The target is a bacterial cytidine deaminase, an enzyme that converts cytidine to uridine.

Target sequence: MIERDELLELARKAAASAYAPYSNFHVGAALLFADGSVVTGANVENASYGLSLCAETVAVGKVLSGGGRRDLVSVAVTGGAPGRPGQGATVSPCGRCRQMLNEVAQLGGTDPVVWCDGDDVVETTLSALLPHAFGPANLA

The starting design is an 83-residue minibinder: GLSRKERLVLKAKAAFPDEDFSDEMWEFLLDFAEALAEAMENGTESEARARTPSGRLVSARELQAYVSAEFIYMMANFWERNQ

The two are predicted to dock like this:
């Protein structure tokens, strides 16, 4: 089974493929499955910012449109300036990507470990991420 | 007369038409964008913070529960371009 540091490195390599002209911030994701396979993604931005796809969403799209079912074991997410993935502030899945990852996790009945890359690497679980939404109430 | 911040909110709404944030949320996001842009110059992005109207200090990590990391950086670039 691939360990944390190897999965983080796969996510960092995937970030090099980001299409991120508007943020200049390359995000990569790596999804590890119980059969030992890994599916990666990188963010794909659009001039209409609402059409942009997060790295995790790209990866989930590959998994689900590929026709296979797998048990999602762990996720690594990284980001940074081009050529500098994992340097700087910790990158975690956004709320939309937490839901996209949850769709895959529910199919396999798992609660994957999530490693969020940065100067400080944060380890958490998908279930721990799901109840913590930031929104208008958090500004009150 | 609109203030400078109010004009910047209108510009942000035009630049990000698919985002349905309140004016108060846009103001907060622009405050964060300013802090992040400054932190990027100094290599201290992990230290970027902005206060909510209630005075609560919000970090990049906390904000990522709501918006993507790349959106936060898009907003910093937007803020820079509109100075």
């Amino acid at each position: 089974m691939i360990e944390r540091d190897e999965l983080l490195e796969l996510a960092r390599k995937a970030a090099a493929s980001a299409y991120a002209p508007y943020s200049n911030f390359h995000v990569g994701a790596a999804l590890l499955f119980a059969d030992g396979s890994v599916v990666t993604g990188a963010n794909v931005e659009n001039a209409s910012y609402g059409l942009s796809l997060c790295a995790e969403t790209v990866a989930v799209g590959k998994v689900l449109s590929g026709g296979g079912r797998r048990d999602l074991v762990s996720v690594a997410v990284t980001g940074g300036a081009p050529g500098r993935p994992g340097q700087g502030a910790t990158v975690s899945p956004c709320g939309r990507c937490r839901q996209m990852l949850n769709e895959v996790a529910q199919l396999g009945g798992t609660d994957p470990v999530v490693w969020c890359d940065g100067d400080d690497v944060v380890e958490t679980t998908l279930s721990a991420l799901l109840p913590h939404a930031f929104g208008p109430a958090n500004l009150a | 007369g609109l203030s400078r911040k109010e004009r910047l909110v209108l510009k942000a709404k035009a630049a990000f038409p698919d985002e349905d944030f309140s004016d108060e949320m846009w103001e907060f996001l622009l405050d964060f964008a300013e802090a992040l842009a400054e932190a990027m110059e100094n290599g201290t992005e992990s230290e970027a913070r902005a206060r909510t109207p209630s005075g609560r200090l919000v970090s990049a990590r906390e904000l990522q529960a709501y918006v993507s990391a790349e959106f936060i950086y898009m907003m910093a670039n937007f803020w820079e371009r509109n100075q």

The site on the target consists largely of loops. It includes aromatic residues at Y22, F25 and Y49, and a stretch from G88 to G95 that offers backbone groups for hydrogen bonding. All structures and binding outcomes described here are computed by a model rather than measured. Each design is built on the current lead, initially the starting design, and compared with it.

## Design 1: Helix 2 and a loop

M25L with S68G gives a much poorer predicted binder. In the lead, M25 in helix 2 rests against target L139, and S68, between helices 3 and 4, touches target C94. The variant cannot be placed reliably on the target. Glycine may remove the C94 contact and loosen the loop, but its effect cannot be separated from that of M25L.

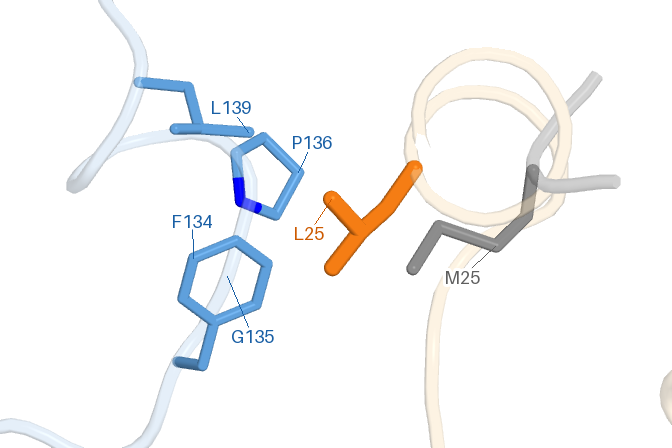
M25L near target F134, P136 and L139, with the old side chain in gray, the new one in orange and target residues in blue. Throughout, dashed lines are the polar contacts of just the one model drawn; the text counts only contacts that most of the models share.

## Design 2: An aspartate and a tyrosine

With D18H and Y73F, computed binding goes down sharply. The binder's loop residue D18 hydrogen-bonds to target S48 and the G50 backbone, while Y73 in helix 4 lies against target F25. No dependable complex emerges. Phenylalanine keeps the aromatic ring, so the likelier cause is exchanging a compact carboxylate for histidine.

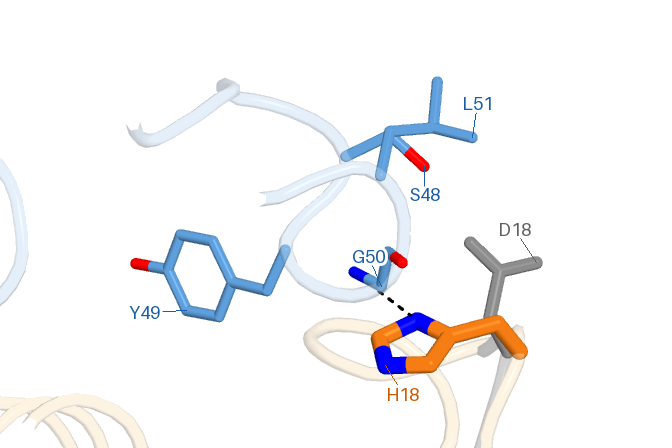
D18H beside target S48, Y49, G50 and L51.

## Design 3: Helices 3 and 4

A65L and N77S together are predicted to be very harmful. Both original residues bond to the target's main chain: A65 through its own backbone to G95, and N77 to Y22 and S23. The new binding position is uncertain. Leucine may crowd a close backbone approach, and serine may be too short to stand in for asparagine.

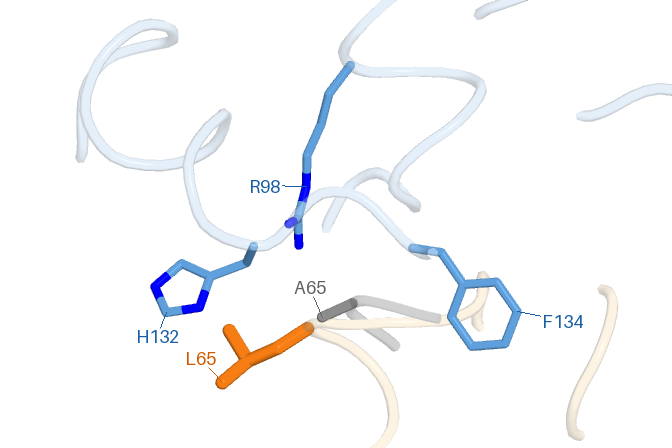
A65L near target R98, H132 and F134.

## Design 4: Scattered replacements

Combining K5E, E19A, A60F and M74Q makes the modelled interaction stronger. Two positions that lacked stable contacts acquire them: loop residue A19 meets target Y49, and F60 in helix 3 covers target A89. In helix 4, Q74 keeps methionine's contacts with target Y22 and S23 but gives up target E45 and Y49. Position 5 in helix 1 stays out of the interface.

Elsewhere, binder E70 settles against target F25 and V27, and D18 loses its packing against target G50. The added nonpolar contacts plausibly help, although no single replacement can take the credit. This design becomes the current lead.

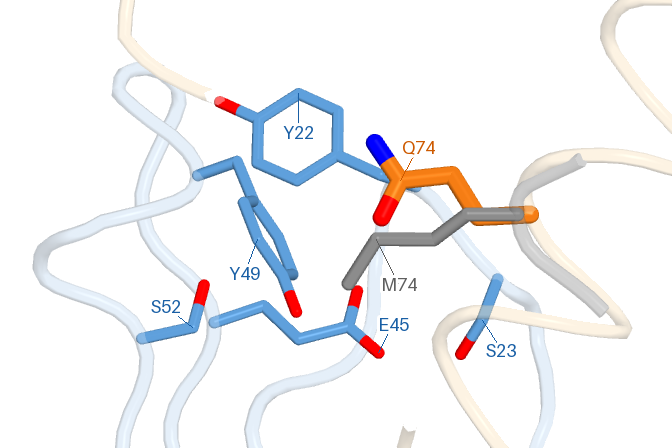
M74Q among target Y22, S23, E45 and Y49.

## Design 5: Positions 40 and 45

Predicted affinity increases with M40E and E45P. Position 40 in helix 2 has no lasting target contact in either form. The binder's E45 only grazes target A89, whereas P45 sits against target G88. Proline may stiffen this loop in a useful shape. Binder V58 loses contact with target F134, but both replacements are carried forward.

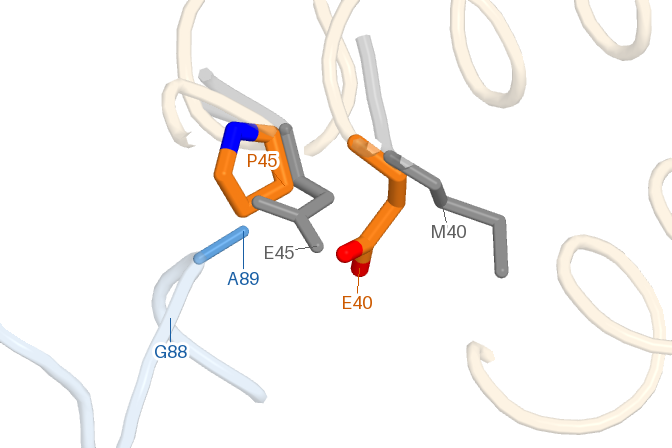
The binder's E45P and M40E, with target G88 and A89.

## Design 6: Two loop positions

A19D with P45M is a far poorer predicted binder. The lead's A19 and P45 touch target Y49 and G88, respectively, and the variant has no well-defined placement. Aspartate would put a charge beside an aromatic ring, while methionine gives up proline's rigidity. Either could contribute.

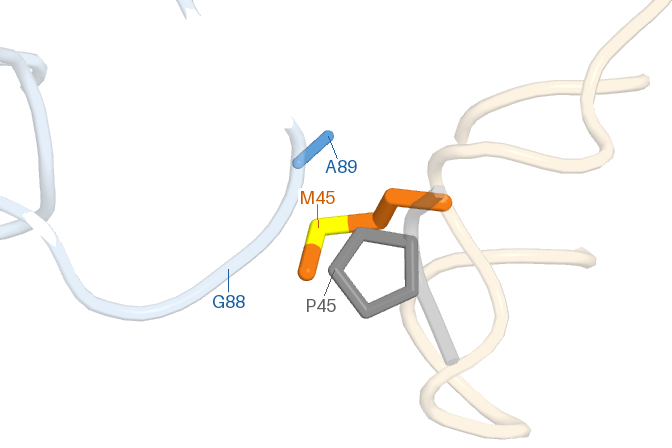
P45M beside target G88 and A89.

## Design 7: Around the interface

D20P, L57E and M75V are jointly predicted to be harmful. None of the original residues holds a target contact. Afterwards, loop residue P20 just brushes target Y49, and positions 57 in strand 2 and 75 in helix 4 remain unengaged. The contacts do not explain this result.

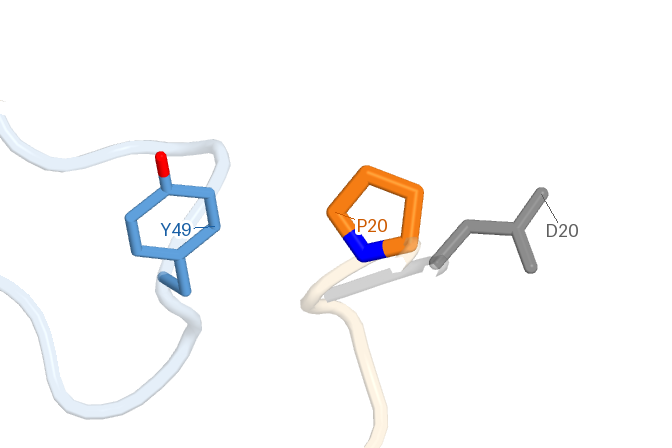
D20P near target Y49.

## Design 8: Neighbors in helix 4

With A69M and E70P, the modelled interaction gets much weaker. Position 69 still touches target F25 and V91, and position 70 still touches target F25 and V27. Other contacts shift: D18 trades packing against target Y49 for G50, Q64 gains a hydrogen bond to target S92, and P45 leaves target G88. Methionine's bulk, or proline's constraint on the helix, may alter how the whole binder sits.

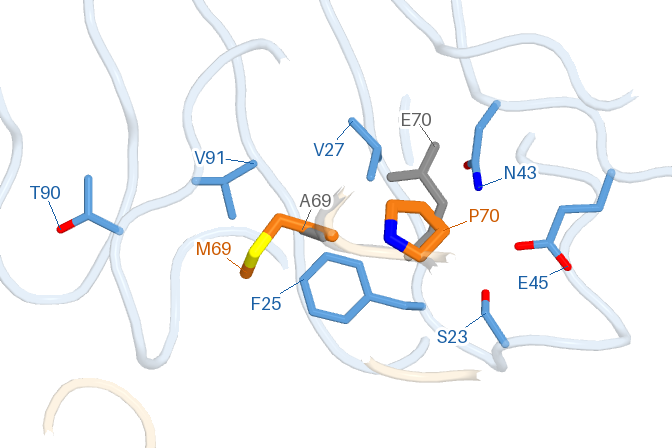
E70P and A69M near target F25, V27 and V91.

## Design 9: Positions 28, 56 and 70

F28L, R56E and E70A yield a better predicted binder. F28 in helix 2 and R56 in strand 2 touched the target in the starting design, but they have no persistent contact in the current lead, nor do their replacements. E70 lies against target F25 and V27, whereas A70 only skims these and target S23, N43 and E45.

Removing a negative charge near target E45 may outweigh the lost packing, and alanine suits a helix, though the other replacements could also matter. All three enter the current lead.

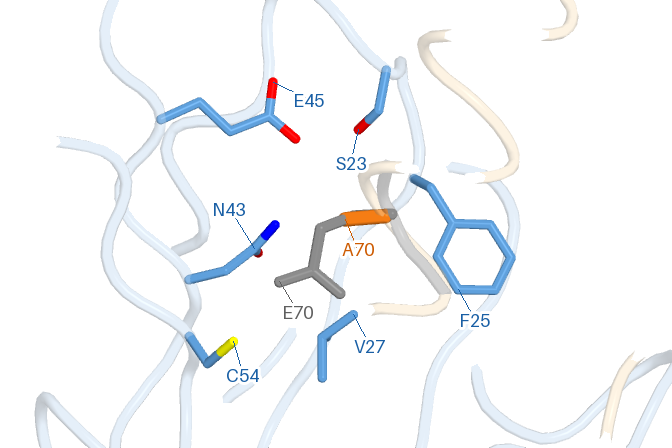
E70A among target S23, F25, V27, N43 and E45.

## Design 10: Charges along the helices

Computed binding goes down steeply with R61V, A65N, Y73K and Q74E. V61 contacts target T90 in place of V122. N65 hydrogen-bonds to target R98, replacing alanine's backbone bond to target G95. K73 retains target F25, and E74 retains target Y22 and S23 but brings a like charge close to target E45. That repulsion and the lost backbone bond are plausible costs.

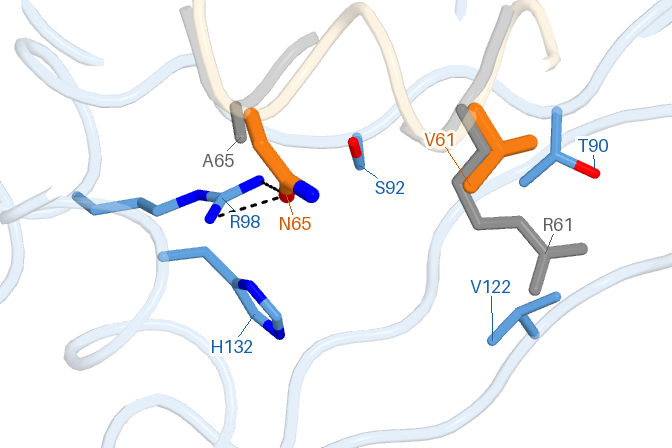
A65N and R61V near target T90, R98 and V122.

## Design 11: Three alanines and a phenylalanine

The set A19L, A65L, A69Q and F71R is predicted to be very harmful. In the lead, A19 and helix 4's F71 touch target Y49, A65 bonds to target G95, and A69 fits against target F25 and V91. The variant finds no convincing fit. Enlarging the alanines may hold the surfaces apart, and arginine substitutes a charge for aromatic packing.

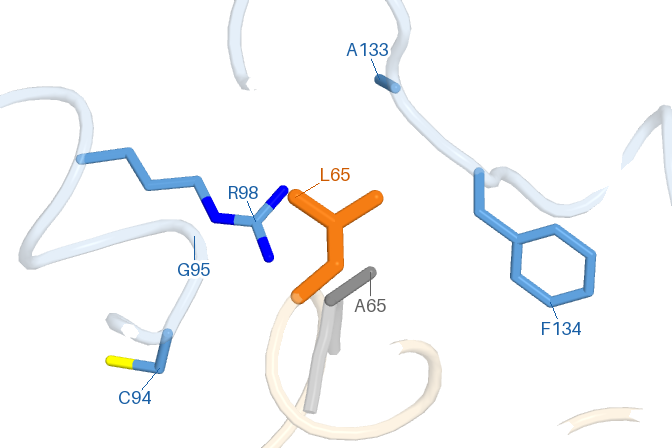
A65L near target C94, G95, R98 and F134.

## Design 12: Positions 61, 64 and 74

Predicted affinity decreases greatly with R61D, Q64M and Q74M. D61 exchanges the contact with target V122 for a hydrogen bond to target S92. M64 touches target V91 and S92 and forms a backbone bond to G95, but loses glutamine's bonds to the target backbone at T90 and S92. M74 regains target E45, and D18's packing moves from target Y49 to G50. The new contacts may be a poor substitute for glutamine's hydrogen bonds.

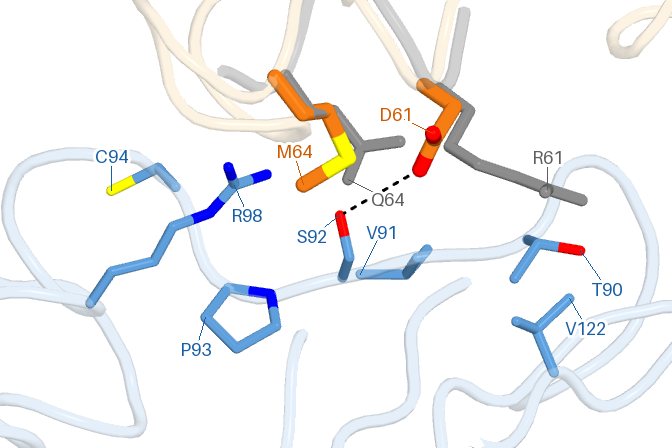
Q64M and R61D with target T90 through C94, R98 and V122.

## Design 13: A loop and helix 4

P45N, S46I, F71W and N77L make the modelled interaction far weaker. The original residues contact target G88, A89, Y49 and the Y22–S23 backbone, respectively. No trustworthy arrangement is available for comparison. Leucine's side chain cannot hydrogen-bond, and isoleucine and tryptophan may be too bulky here.

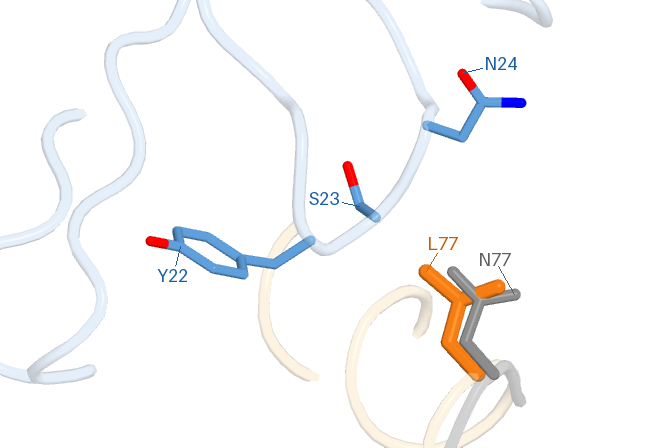
N77L near target Y22, S23 and N24, with the variant superimposed on the lead's pose.

## Design 14: Positions 18, 19 and 64

With D18Q, A19V and Q64H, computed binding falls a long way. The lead's D18 and A19 engage target S48–G50, while Q64 engages target T90–S92. The variant's contacts are unresolved, but reshaping hydrogen-bonding side chains at two separate patches may undermine both.

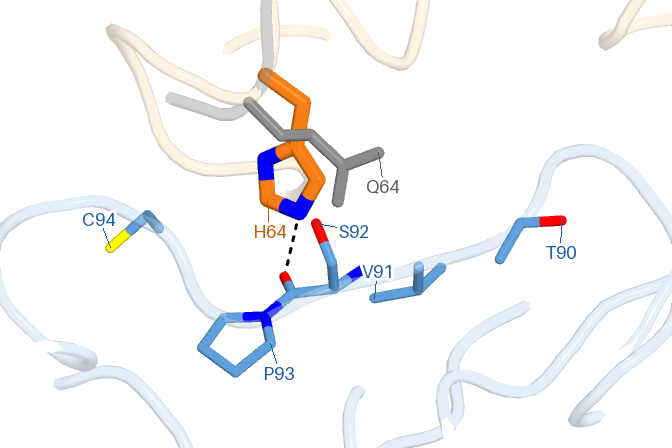
Q64H beside target T90 through C94.

## Design 15: Position 16 and helix 4

F16Y, A69M, Q74H and N77S produce a much poorer predicted binder. Loop residue F16 only grazes target Y49, whereas A69 meets target F25 and V91, and Q74 and N77 meet target Y22 and S23. The variant has no reliable orientation. A69M and N77S both appeared in earlier designs with weaker predicted binding, which casts suspicion on them without isolating either.

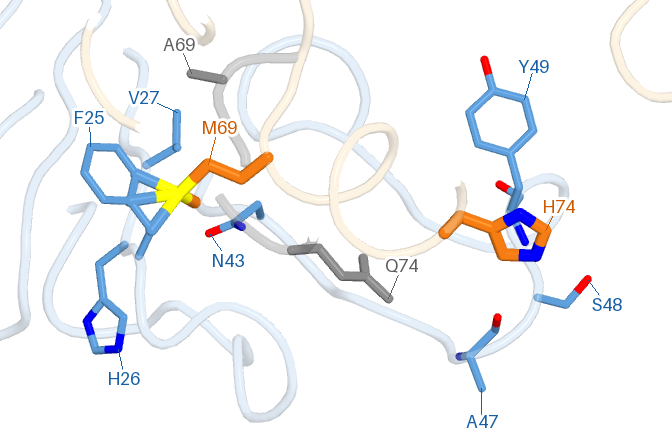
A69M and Q74H with target F25, V27, N43 and Y49.

## Design 16: Three loops

F21Y, P45M and S68T together are predicted to be strongly harmful. The original residues touch target Y49, G88 and C94, respectively, and the new complex is poorly defined. An added hydroxyl or methyl group may crowd a close contact, although P45M, shared with design 6, could also account for the loss.

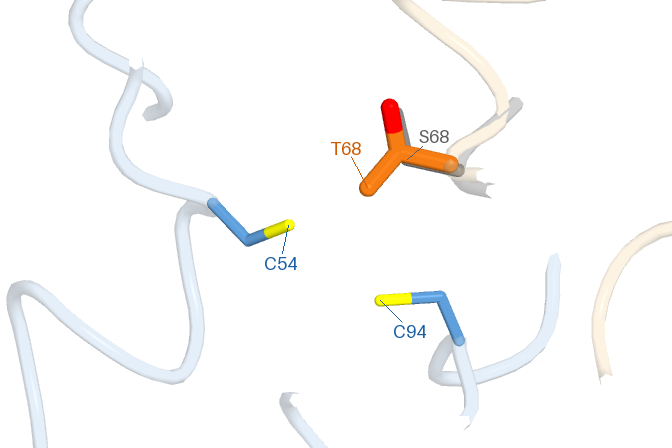
S68T near target C54 and C94, with the variant overlaid on the lead's pose.

## Design 17: Positions 18 and 73

Predicted affinity decreases with D18E and Y73Q. E18 keeps the bond to the target's G50 backbone and lies against that residue, but loses target S48 and Y49. Q73 still touches target F25, now without an aromatic ring. Since glutamate preserves the charge, the lost contacts suggest that side-chain length matters at position 18.

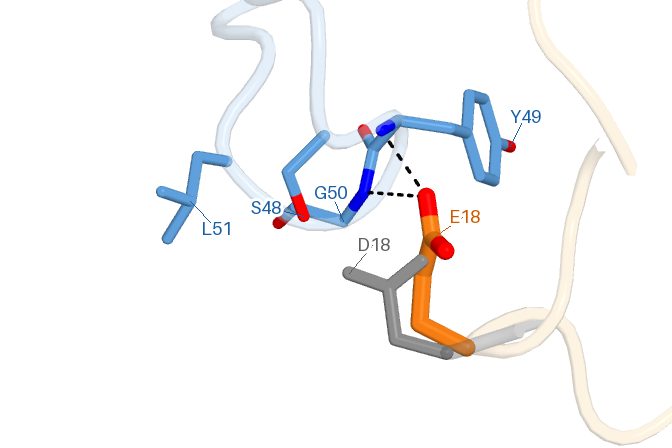
D18E beside target S48, Y49, G50 and L51.

## Design 18: Larger side chains

P45I, F71W and N77Q send computed binding down sharply. The lead uses these positions to contact target G88, Y49 and the Y22–S23 backbone, and the variant cannot be positioned with any certainty. Each replacement broadly preserves polarity while adding size, which suggests a problem of shape.

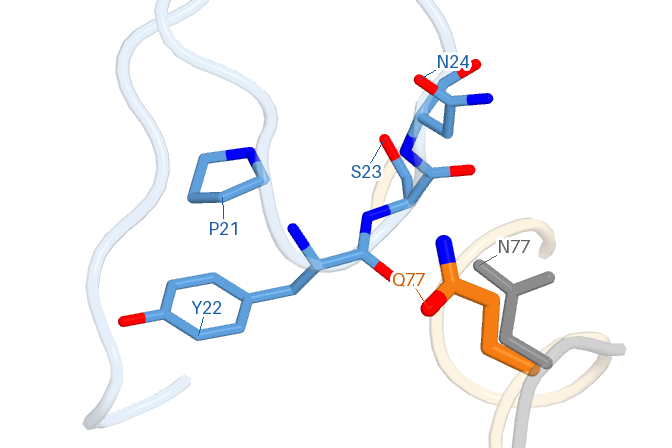
N77Q near target P21 through N24, with the variant superimposed on the lead's pose.

## What the target wants from a binder

Design 9 is the best overall and a far better predicted binder than the start. It carries K5E, E19A, F28L, M40E, E45P, R56E, A60F, E70A and M74Q.

Final sequence: GLSREERLVLKAKAAFPDADFSDEMWELLLDFAEALAEAEENGTPSEARARTPSGELVSFRELQAYVSAAFIYQMANFWERNQ

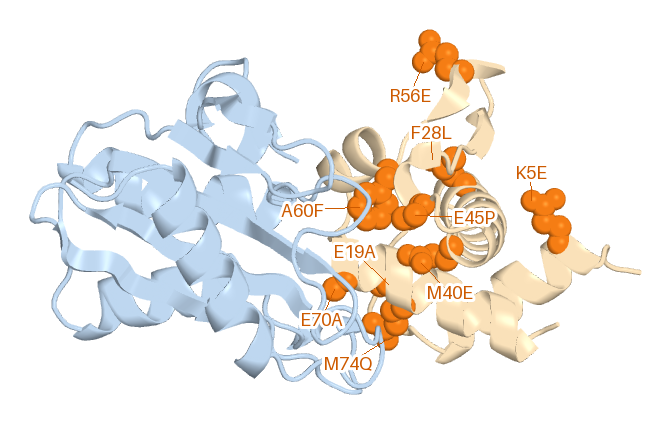
The final complex, with the target in pale blue, the binder in pale orange and side chains that differ from the start as orange spheres.

The predictions favor hydrogen bonds of well-matched reach, mostly to the target's backbone. The binder's short carboxylate at D18 meets target S48 and G50, the Q64 amide meets target T90 and S92, and the N77 amide meets target Y22 and S23. A65 adds a backbone bond to target G95.

Around these bonds, they favor close packing. Binder A19, F21 and F71 give target Y49 nonpolar partners, aromatic Y73 meets target F25, and neutral Q74 lies against target Y22 and S23. Rigid P45, small S46 and aromatic F60 cover target G88–T90, while the long R61 reaches target V122. Small side chains are favored at binder positions 65, 68, 69 and 70.

Because the replacements came in groups, each preference is an inference. Taken together, the predictions argue against enlarging the small interface residues, changing the length or chemistry of the hydrogen-bonding side chains, giving up proline at binder position 45, or placing negative charge near target E45.